Study Questions: An Antibody Against a Hfx-Cass5 Domain-Containing Protein

The target is the integron cassette protein Hfx-Cass5 domain-containing protein from Saccharospirillum sp. MSK14-1, possibly one domain of it.

Target sequence: MIVEEISKIEILENGEMYLVLSSGGKEEYHNIYREAAEVYWDRERKAFKAPTPRKWSHVDWYKHIVSVAASGLRLSLQVSDNTIWVNVPEPTKSEILGLIK

Starting antibody, heavy and light variable domains: VH: EVQLVESGAEVKKPGASVKVSCKASGYIFLPYYMHWVRQAPGQRLEWMGWIDIEDDETKYSQKFQDRVTITRDTSASTAYMELSSLRSEDTAIYYCARSPRKRDEETNEIYPGPLDYWGQGTLVTVSS VL: QSALTQPASVSGSPGQSITISCTGTSSDIGDGNYVSWFQQHPGKAPKLMLYDDDYRPSGVSSRFSGSKSGNTASLTISGLQAEDEADYYCSSITSSQKVVFGGGTKLTVL

Co-folded model of the target and the binder:
């Protein structure tokens, strides 16, 4: 599995969430759309993107992105001390950090 | 690791019903369809139907629509298939298989993706 | 329920390439419908080998490739190996978002 550091987690005003990769990613990451349920690679933002939540929380979408990146692209997406959090409510950030052992 | 674990083998009499469970683990359950596919001994795969786990919508094969019911329990990460009015020709291995819930970027249409992971299969035997 | 048409059997020798066809109608293959291919060894569940006509999931050998033209999809296995001996099924998502399978093809490696 290839390790990819997340440089930024951002929730836009419309509720979409972006996990930006420090590396800038690779062209093949766009193939995540084939195996992922509603997760896409944004080439301009260098990020995996989840839609505005409906019945799921942003935490659920974070878990889902990490899971499909691992199973579909063989990527280990990792939050680090360098990760920047933009417009992420503190309870959501705390819950995501709690998932990281 | 993605796993789909089905309930154990069943022996039934004609006219009875059977309910097979499929417990999912290793992935987030909601954004997927669960399909049920059966295979009689020595025969081809037959698709029975799917359930959209998130919104509880179902679609069934015309062959089975009058006898099959597919349900799910999101809190248990489990899908179920119930087949009623069993006949001897319903003797088969019943598989669950997931597929991702996909959205066409141009039309926004939601549709099932490929059946990427399968359960181990449940043998249902219908004998008089 | 209609079925996609596959040959009942194909055979090849180790190292050969073989192709399995899967033919349907415009409503189940030809109208842009996505085709998947499954390998099934005896007593085992099917395994997804290809989807979206020609895309290999992670962990599937590059010896497996796919193509589609009109109402016919094809699975090609190059460098045939003994472990490739299995049943192969195609499937498609129909225009009504239902699934249809082919009748299956038994591949024998001689």
């Amino acid at each position: 599995m290839i390790v990819e550091e997340i440089s930024k987690i951002e929730i836009l005003e419309n509720g979409e969430m972006y996990l930006v990769l420090s590396s800038g990613g690779k062209e093949e990451y766009h193939n995540i759309y084939r195996e992922a349920a509603e997760v896409y690679w944004d080439r301009e933002r260098k990020a995996f993107k989840a839609p505005t939540p409906r019945k799921w929380s942003h935490v659920d979408w974070y878990k889902h992105i990490v899971s499909v990146a691992a199973s579909g692209l063989r990527l280990s997406l990792q939050v680090s001390d360098n990760t920047i959090w933009v417009n992420v409510p503190e309870p959501t950030k705390s819950e995501i950090l709690g998932l990281i052992k | 690791e993605v796993q789909l674990v089905e309930s154990g083998a069943e022996v039934k009499k004609p006219g009875a019903s059977v309910k097979v469970s499929c417990k999912a683990s290793g992935y987030i359950f909601l954004p997927y369809y669960m399909h049920w596919v059966r295979q009689a001994p020595g025969q081809r795969l037959e698709w029975m139907g799917w359930i959209d786990i998130e919104d509880d919508e179902t679609k069934y094969s015309q062959k089975f629509q009058d006898r099959v019911t597919i349900t799910r329990d999101t809190s248990a990460s489990t899908a179920y298939m119930e087949l009623s009015s069993l006949r001897s020709e319903d003797t088969a291995i019943y598989y669950c298989a997931r597929s991702p819930r996909k959205r066409d970027e141009e039309t926004n249409e939601i549709y099932p993706g490929p059946l990427d992971y399968w359960g181990q299969g449940t043998l249902v035997t219908v004998s008089s | 329920q209609s079925a996609l048409t596959q040959p009942a059997s194909v055979s090849g020798s180790p190292g050969q390439s073989i192709t399995i066809s899967c033919t349907g109608t415009s409503s189940d293959i030809g109208d842009g419908n996505y085709v998947s291919w499954f390998q099934q060894h005896p007593g085992k569940a099917p395994k997804l080998m290809l989807y979206d006509d020609d895309y290999r999931p992670s962990g599937v050998s590059s010896r497996f490739s796919g193509s589609k033209s009109g109402n016919t999809a094809s699975l090609t296995i190059s460098g045939l190996q003994a472990e490739d001996e299995a049943d192969y099924y195609c499937s498609s998502i129909t225009s009504s978002q239902k699934v249809v399978f082919g009748g299956g093809t038994k591949l024998t490696v001689l």

Nobody has measured binding here; every structure and every effect described below was computed by a structure prediction model. Residues are numbered sequentially along each chain shown.

1. Q: The template is always the best design so far, and here it is the starting antibody. In light-chain CDR-L2, P57 is replaced by histidine. What does P57H do? A: The predicted effect is positive, and P57H is carried forward into the template. The contacts only partly account for it. Light-chain P57 sits at the edge of the target's E35 with very little contact, and H57 does the same. Nearby, light-chain Y55 gains a hydrogen bond to the target's R34 but no longer rests against the target's N31. Histidine is more polar than proline, which may suit a spot beside an acidic residue.

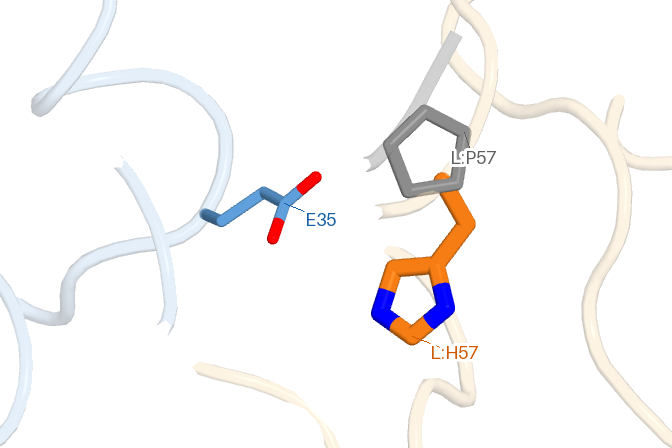
Light-chain P57H beside the target's E35, with the old side chain in gray, the new one in orange and the target in blue. Here and below, any dashes link polar atoms that lie close in one sampled model; a bond that most other predictions lack is treated as absent in the text.

2. Q: Heavy-chain L30 lies in CDR-H1. How does the mutant L30M compare with the template? A: It is predicted to bind about equally well, so the template keeps L30. The leucine rests against the target's W56, and the methionine does too. Both side chains are nonpolar and similar in size, which probably explains why the aromatic surface of W56 accepts either one.

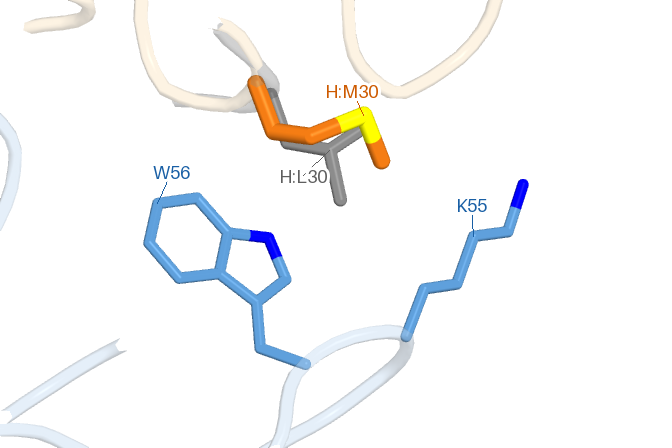
Heavy-chain L30M, drawn with the target's K55 and W56.

3. Q: Heavy-chain D55, in CDR-H2, is changed to tyrosine. What happens in the D55Y mutant? A: It is predicted to bind worse, and the mutation is dropped. In the template, heavy-chain D55 has only slight contact with the target's K55. For the tyrosine, the model gives no placement it is sure of, so there are no new contacts to compare. The swap removes a negative charge near a lysine and adds an aromatic ring. Either change could matter, and the contacts don't say which.

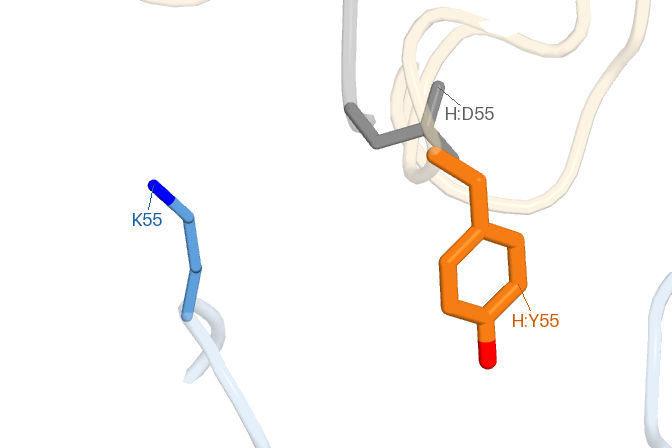
Heavy-chain D55Y, drawn with the target's K55.

4. Q: Heavy-chain K102 is in CDR-H3. What is the effect of replacing it with the other long basic residue, as K102R? A: The predicted effect is neutral, and the template stays as it was. The lysine side chain hydrogen-bonds to the backbone of the target's R34. The arginine keeps that bond and also lies against R34. Elsewhere, heavy-chain R101 gains a backbone-to-backbone hydrogen bond with the target's E38, and light-chain S58 gains a hydrogen bond to the target's R74. These extras bring no predicted gain. The likeliest reading is that the two residues do the same main job.

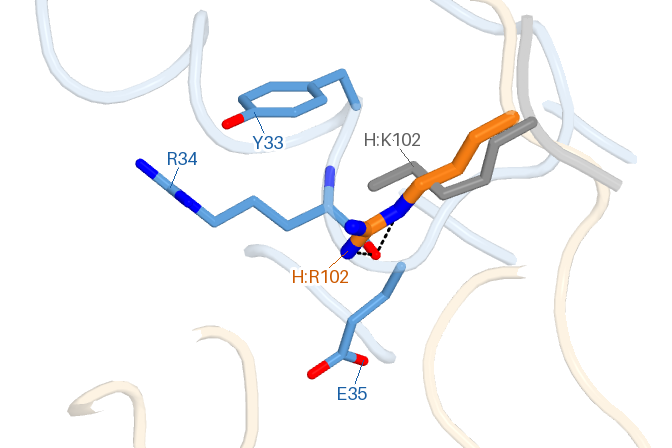
Heavy-chain K102R, drawn with the target's Y33, R34 and E35.

5. Q: Return to heavy-chain L30 in CDR-H1. Does the mutant L30I differ from the template? A: Hardly at all: its predicted binding is about the same, and L30 is retained. Isoleucine, like leucine, rests against the target's W56. The two side chains have the same atoms in a different arrangement, so the nonpolar contact is probably preserved.

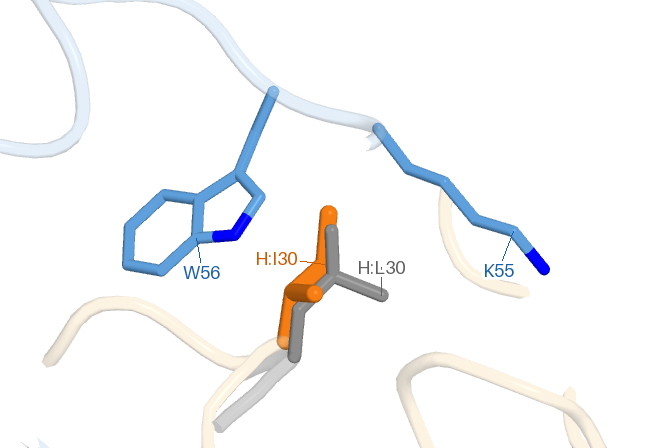
Heavy-chain L30I, drawn with the target's K55 and W56.

6. Q: Heavy-chain P100, in CDR-H3, is replaced by lysine. How does P100K fare? A: The predicted effect is strongly negative, and P100 stays. In the template this proline rests against the target's A37. The model can't settle on a position for the lysine, so that contact has no dependable replacement. A compact, nonpolar side chain has given way to a long, charged one, which is probably a poor match for a small alanine.

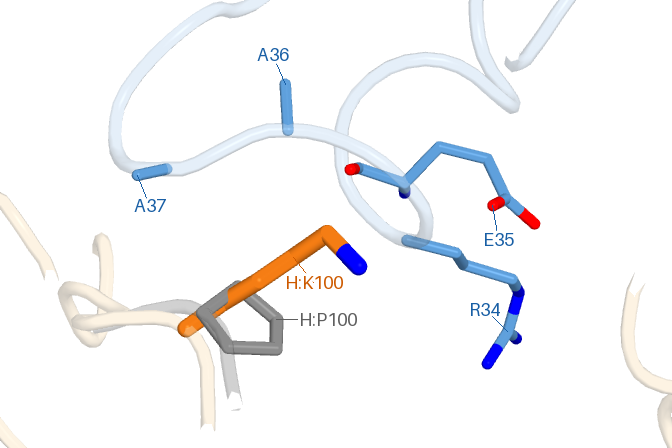
Heavy-chain P100K, drawn with the target's R34, E35, A36 and A37.

7. Q: Heavy-chain L30 is tested once more, now as threonine. What does L30T do? A: It is predicted to bind far worse, and the template is unchanged. The leucine's contact with the target's W56 is not replaced by anything the model is confident about. Threonine is smaller than leucine and carries a polar hydroxyl. Methionine and isoleucine, both larger and fully nonpolar, held their ground here, so this position probably needs greasy bulk against the tryptophan.

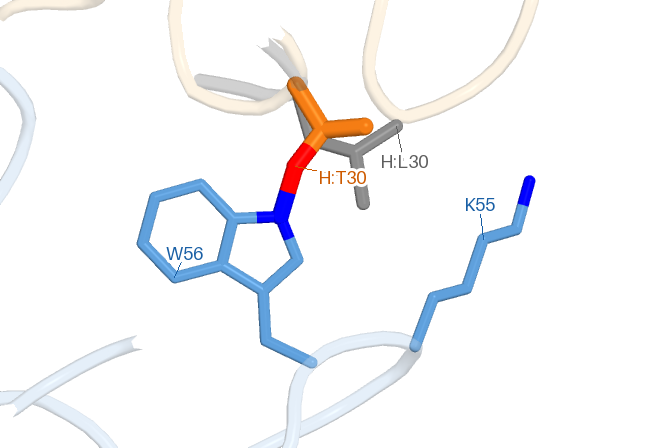
Heavy-chain L30T, drawn with the target's K55 and W56.

8. Q: In light-chain CDR-L2, Y55 is changed to methionine. Is Y55M an improvement on the template? A: No, the predicted effect is negative, and Y55 remains. The tyrosine both rests against the target's R34 and hydrogen-bonds to it. Methionine keeps the first contact and loses the second. Heavy-chain K102 gains a hydrogen bond to the backbone of the target's Y33, but that does not rescue the prediction. Methionine has no hydroxyl, so the missing hydrogen bond is a reasonable explanation.

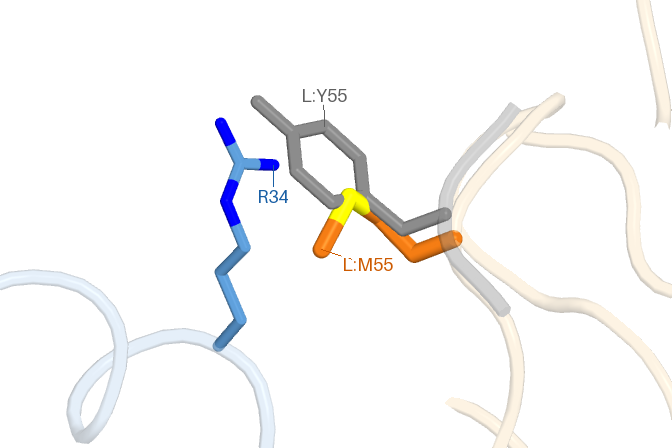
Light-chain Y55M, drawn with the target's R34.

9. Q: Heavy-chain E54, in CDR-H2, becomes glutamine, which is nearly the same size but uncharged. What does E54Q do? A: It is predicted to bind far worse, so the glutamate is kept. In the template, heavy-chain E54 forms a salt bridge with the target's R54, and its backbone hydrogen-bonds to the target's K55. It also sits near the target's E38, which has the same charge. Removing the charge would ease that repulsion, but it also ends the salt bridge, and this loss probably weighs more. The model has no firm position for the glutamine.

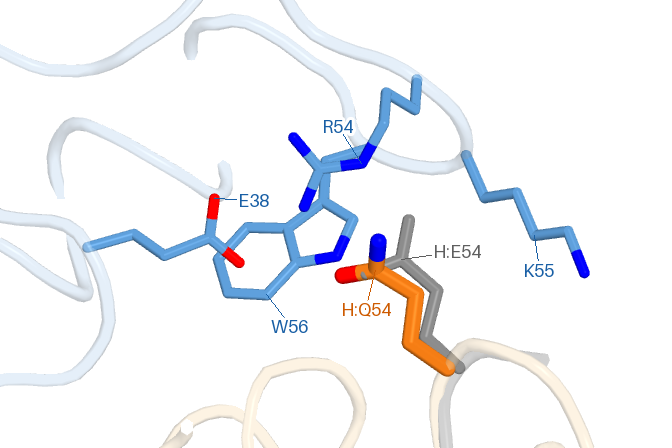
Heavy-chain E54Q, laid onto the earlier design's pose, with the target's E38, R54, K55 and W56.

10. Q: Heavy-chain K102 in CDR-H3 is now replaced by tryptophan. How does K102W compare with the template? A: Its predicted effect is strongly negative, and K102 stays. The lysine's hydrogen bond to the backbone of the target's R34 disappears, and the tryptophan has no reliable modelled position. Arginine was tolerated here. That contrast suggests the site suits a long basic side chain and not a bulky aromatic one.

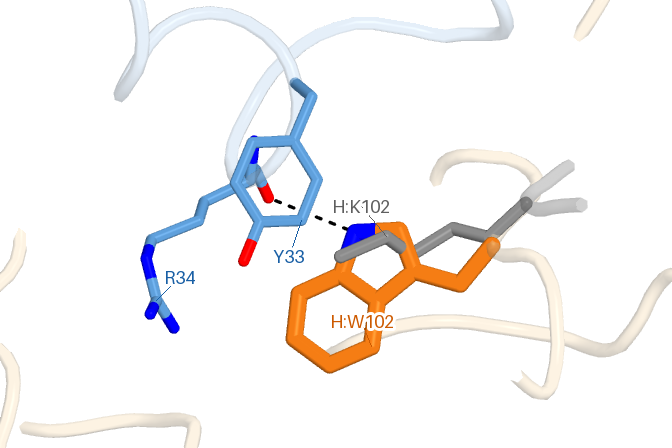
Heavy-chain K102W, drawn with the target's Y33 and R34.

11. Q: Light-chain Y51 is a framework residue next to CDR-L2. What happens when it becomes histidine? A: Y51H is predicted to bind far better, and it joins P57H in the template. Its own contacts don't explain this. Tyrosine and histidine alike rest against the target's R34 and E35 and hydrogen-bond to E35. The changes are next door: light-chain H57 now hydrogen-bonds to E35, while light-chain Y55 touches the target's N31 and E35 but gives up its hydrogen bond to R34. Histidine is smaller than tyrosine, which may let the neighbouring side chains settle closer to E35.

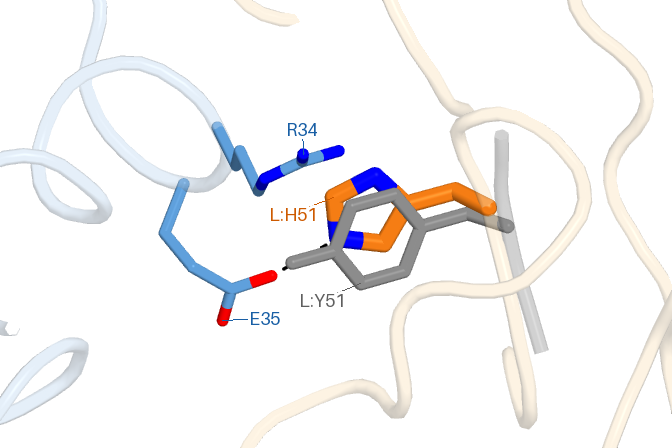
Light-chain Y51H, drawn with the target's R34 and E35.

12. Q: The template now carries light-chain H51 and H57. Does heavy-chain P100K behave differently in this setting? A: It does not: the predicted effect is again strongly negative, and P100 is kept. As before, the proline rests against the target's A37, and the lysine has no trustworthy position. The light-chain mutations evidently don't make a long charged side chain acceptable at this spot.

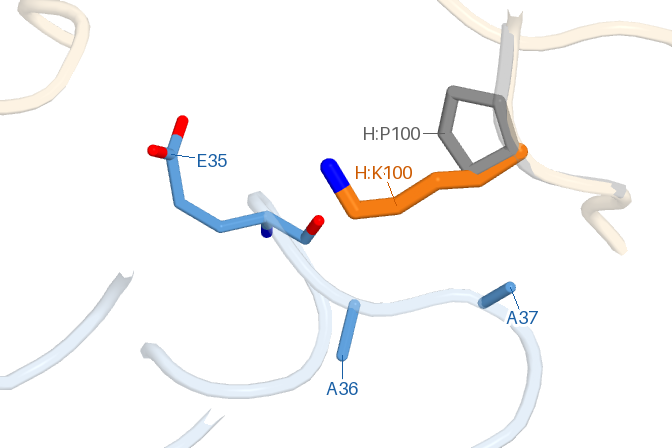
Heavy-chain P100K, laid onto the earlier design's pose, with the target's E35, A36 and A37.

13. Q: Heavy-chain Y32, in CDR-H1, loses only its hydroxyl when it becomes phenylalanine. What is the effect of Y32F? A: This mutant is predicted to bind worse, and the template keeps the tyrosine. Tyrosine rests against the target's A37 and H64, whereas phenylalanine touches only H64. On the light chain, Y55 loses its contact with the target's E35, and S58 loses a backbone hydrogen bond to that residue. No hydrogen bond from the hydroxyl of Y32 appears in the template, so why its removal matters remains unclear.

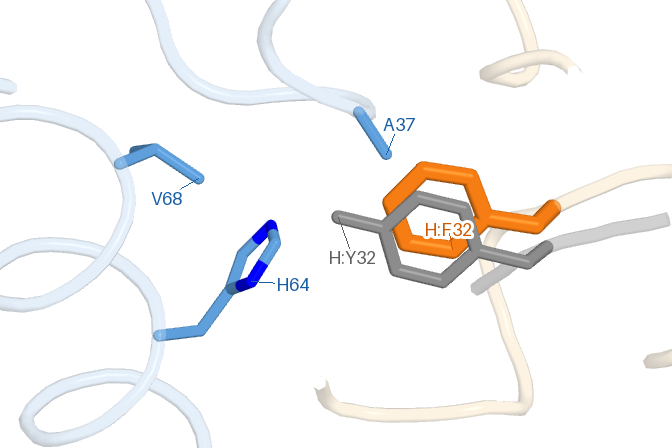
Heavy-chain Y32F, drawn with the target's A37, H64 and V68.

14. Q: Heavy-chain G26 stands at the start of CDR-H1. Does giving it a long polar side chain, as G26Q, change anything? A: Predicted binding is essentially unchanged, and the glycine stays. Both residues only graze the target's S67. With so little contact before or after, the position probably lies too far out to have much influence.

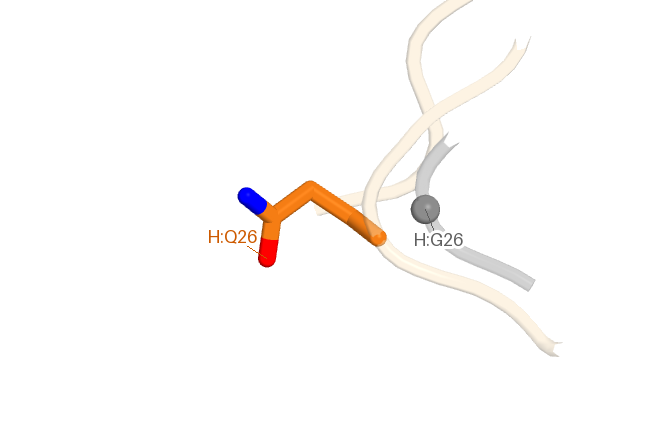
Heavy-chain G26Q, with no target residue close enough to be drawn.

15. Q: Heavy-chain P100 has been tested as lysine. What about arginine, in the mutant P100R? A: It too is predicted to bind far worse, and the template is unchanged. The contact between P100 and the target's A37 is lost, with no confident position for the arginine. Both basic residues fail here in the predictions, although the acidic E35 is nearby on the target. Size and charge together seem unsuited to the place proline fills.

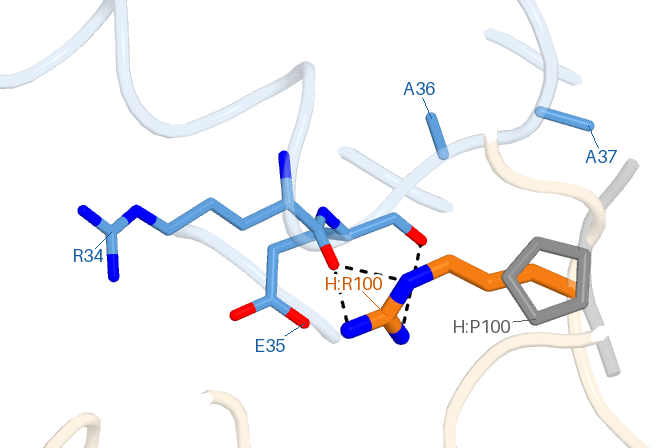
Heavy-chain P100R, drawn with the target's R34, E35, A36 and A37.

16. Q: Heavy-chain I28, in CDR-H1, is swapped for leucine. How does I28L compare? A: The predicted effect is neutral, and I28 remains. Isoleucine rests against the target's W56 and H64. Leucine keeps both contacts and adds one with the target's D60, without any predicted benefit. Swapping one nonpolar side chain for another of equal size probably leaves the important contacts intact.

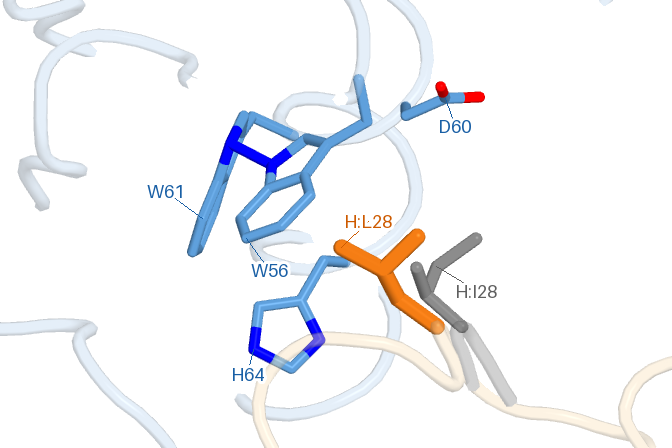
Heavy-chain I28L, drawn with the target's W56, D60, W61 and H64.

17. Q: Heavy-chain P31 is also in CDR-H1. What does replacing it with leucine do? A: P31L is predicted to bind far better and enters the template. Proline rests against the target's A37 and W56. Leucine keeps both and also reaches the target's E38, W61 and H64, while heavy-chain I28 gains contact with W61. There are losses too: the backbone hydrogen bonds from heavy-chain E54 to the target's K55 and from light-chain S58 to the target's E35. Leucine's larger nonpolar side chain probably covers more of the two tryptophans.

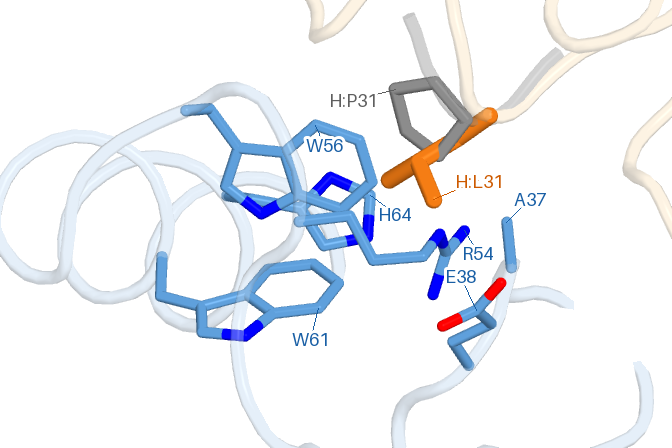
Heavy-chain P31L, drawn with the target's A37, E38, R54, W56, W61 and H64.

The best design overall combines light-chain P57H and Y51H with heavy-chain P31L, and it is predicted to bind far better than the starting antibody.

Final design: VH: EVQLVESGAEVKKPGASVKVSCKASGYIFLLYYMHWVRQAPGQRLEWMGWIDIEDDETKYSQKFQDRVTITRDTSASTAYMELSSLRSEDTAIYYCARSPRKRDEETNEIYPGPLDYWGQGTLVTVSS VL: QSALTQPASVSGSPGQSITISCTGTSSDIGDGNYVSWFQQHPGKAPKLMLHDDDYRHSGVSSRFSGSKSGNTASLTISGLQAEDEADYYCSSITSSQKVVFGGGTKLTVL

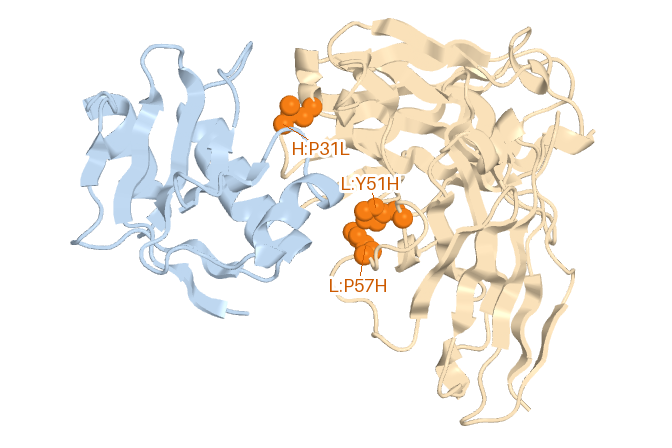
The whole final complex, with the target in pale blue, the antibody in pale orange and the side chains that differ from the start as orange spheres.

What does this target want from a binder? The predictions favor a nonpolar patch on CDR-H1 facing the target's W56, W61 and H64. At heavy-chain 30, leucine, methionine or isoleucine serves, while threonine should be avoided. Leucine at 31 is favored over proline, and isoleucine or leucine works at 28. Tyrosine is preferred to phenylalanine at 32, for reasons the contacts leave open.

On CDR-H2, the predictions favor keeping the negative charge of E54 opposite the target's R54, and D55 over tyrosine. On CDR-H3, they favor proline at 100, beside the target's A37, with lysine and arginine avoided. They also favor a long basic residue at 102, where tryptophan does poorly.

On the light chain, the target's R34 and E35 call for polar partners. The predictions favor histidine at 51 and 57, although the contacts explain those gains only in part, and tyrosine over methionine at 55. Light-chain D52 forms a modelled salt bridge with R34 and was never varied, so its importance is untested.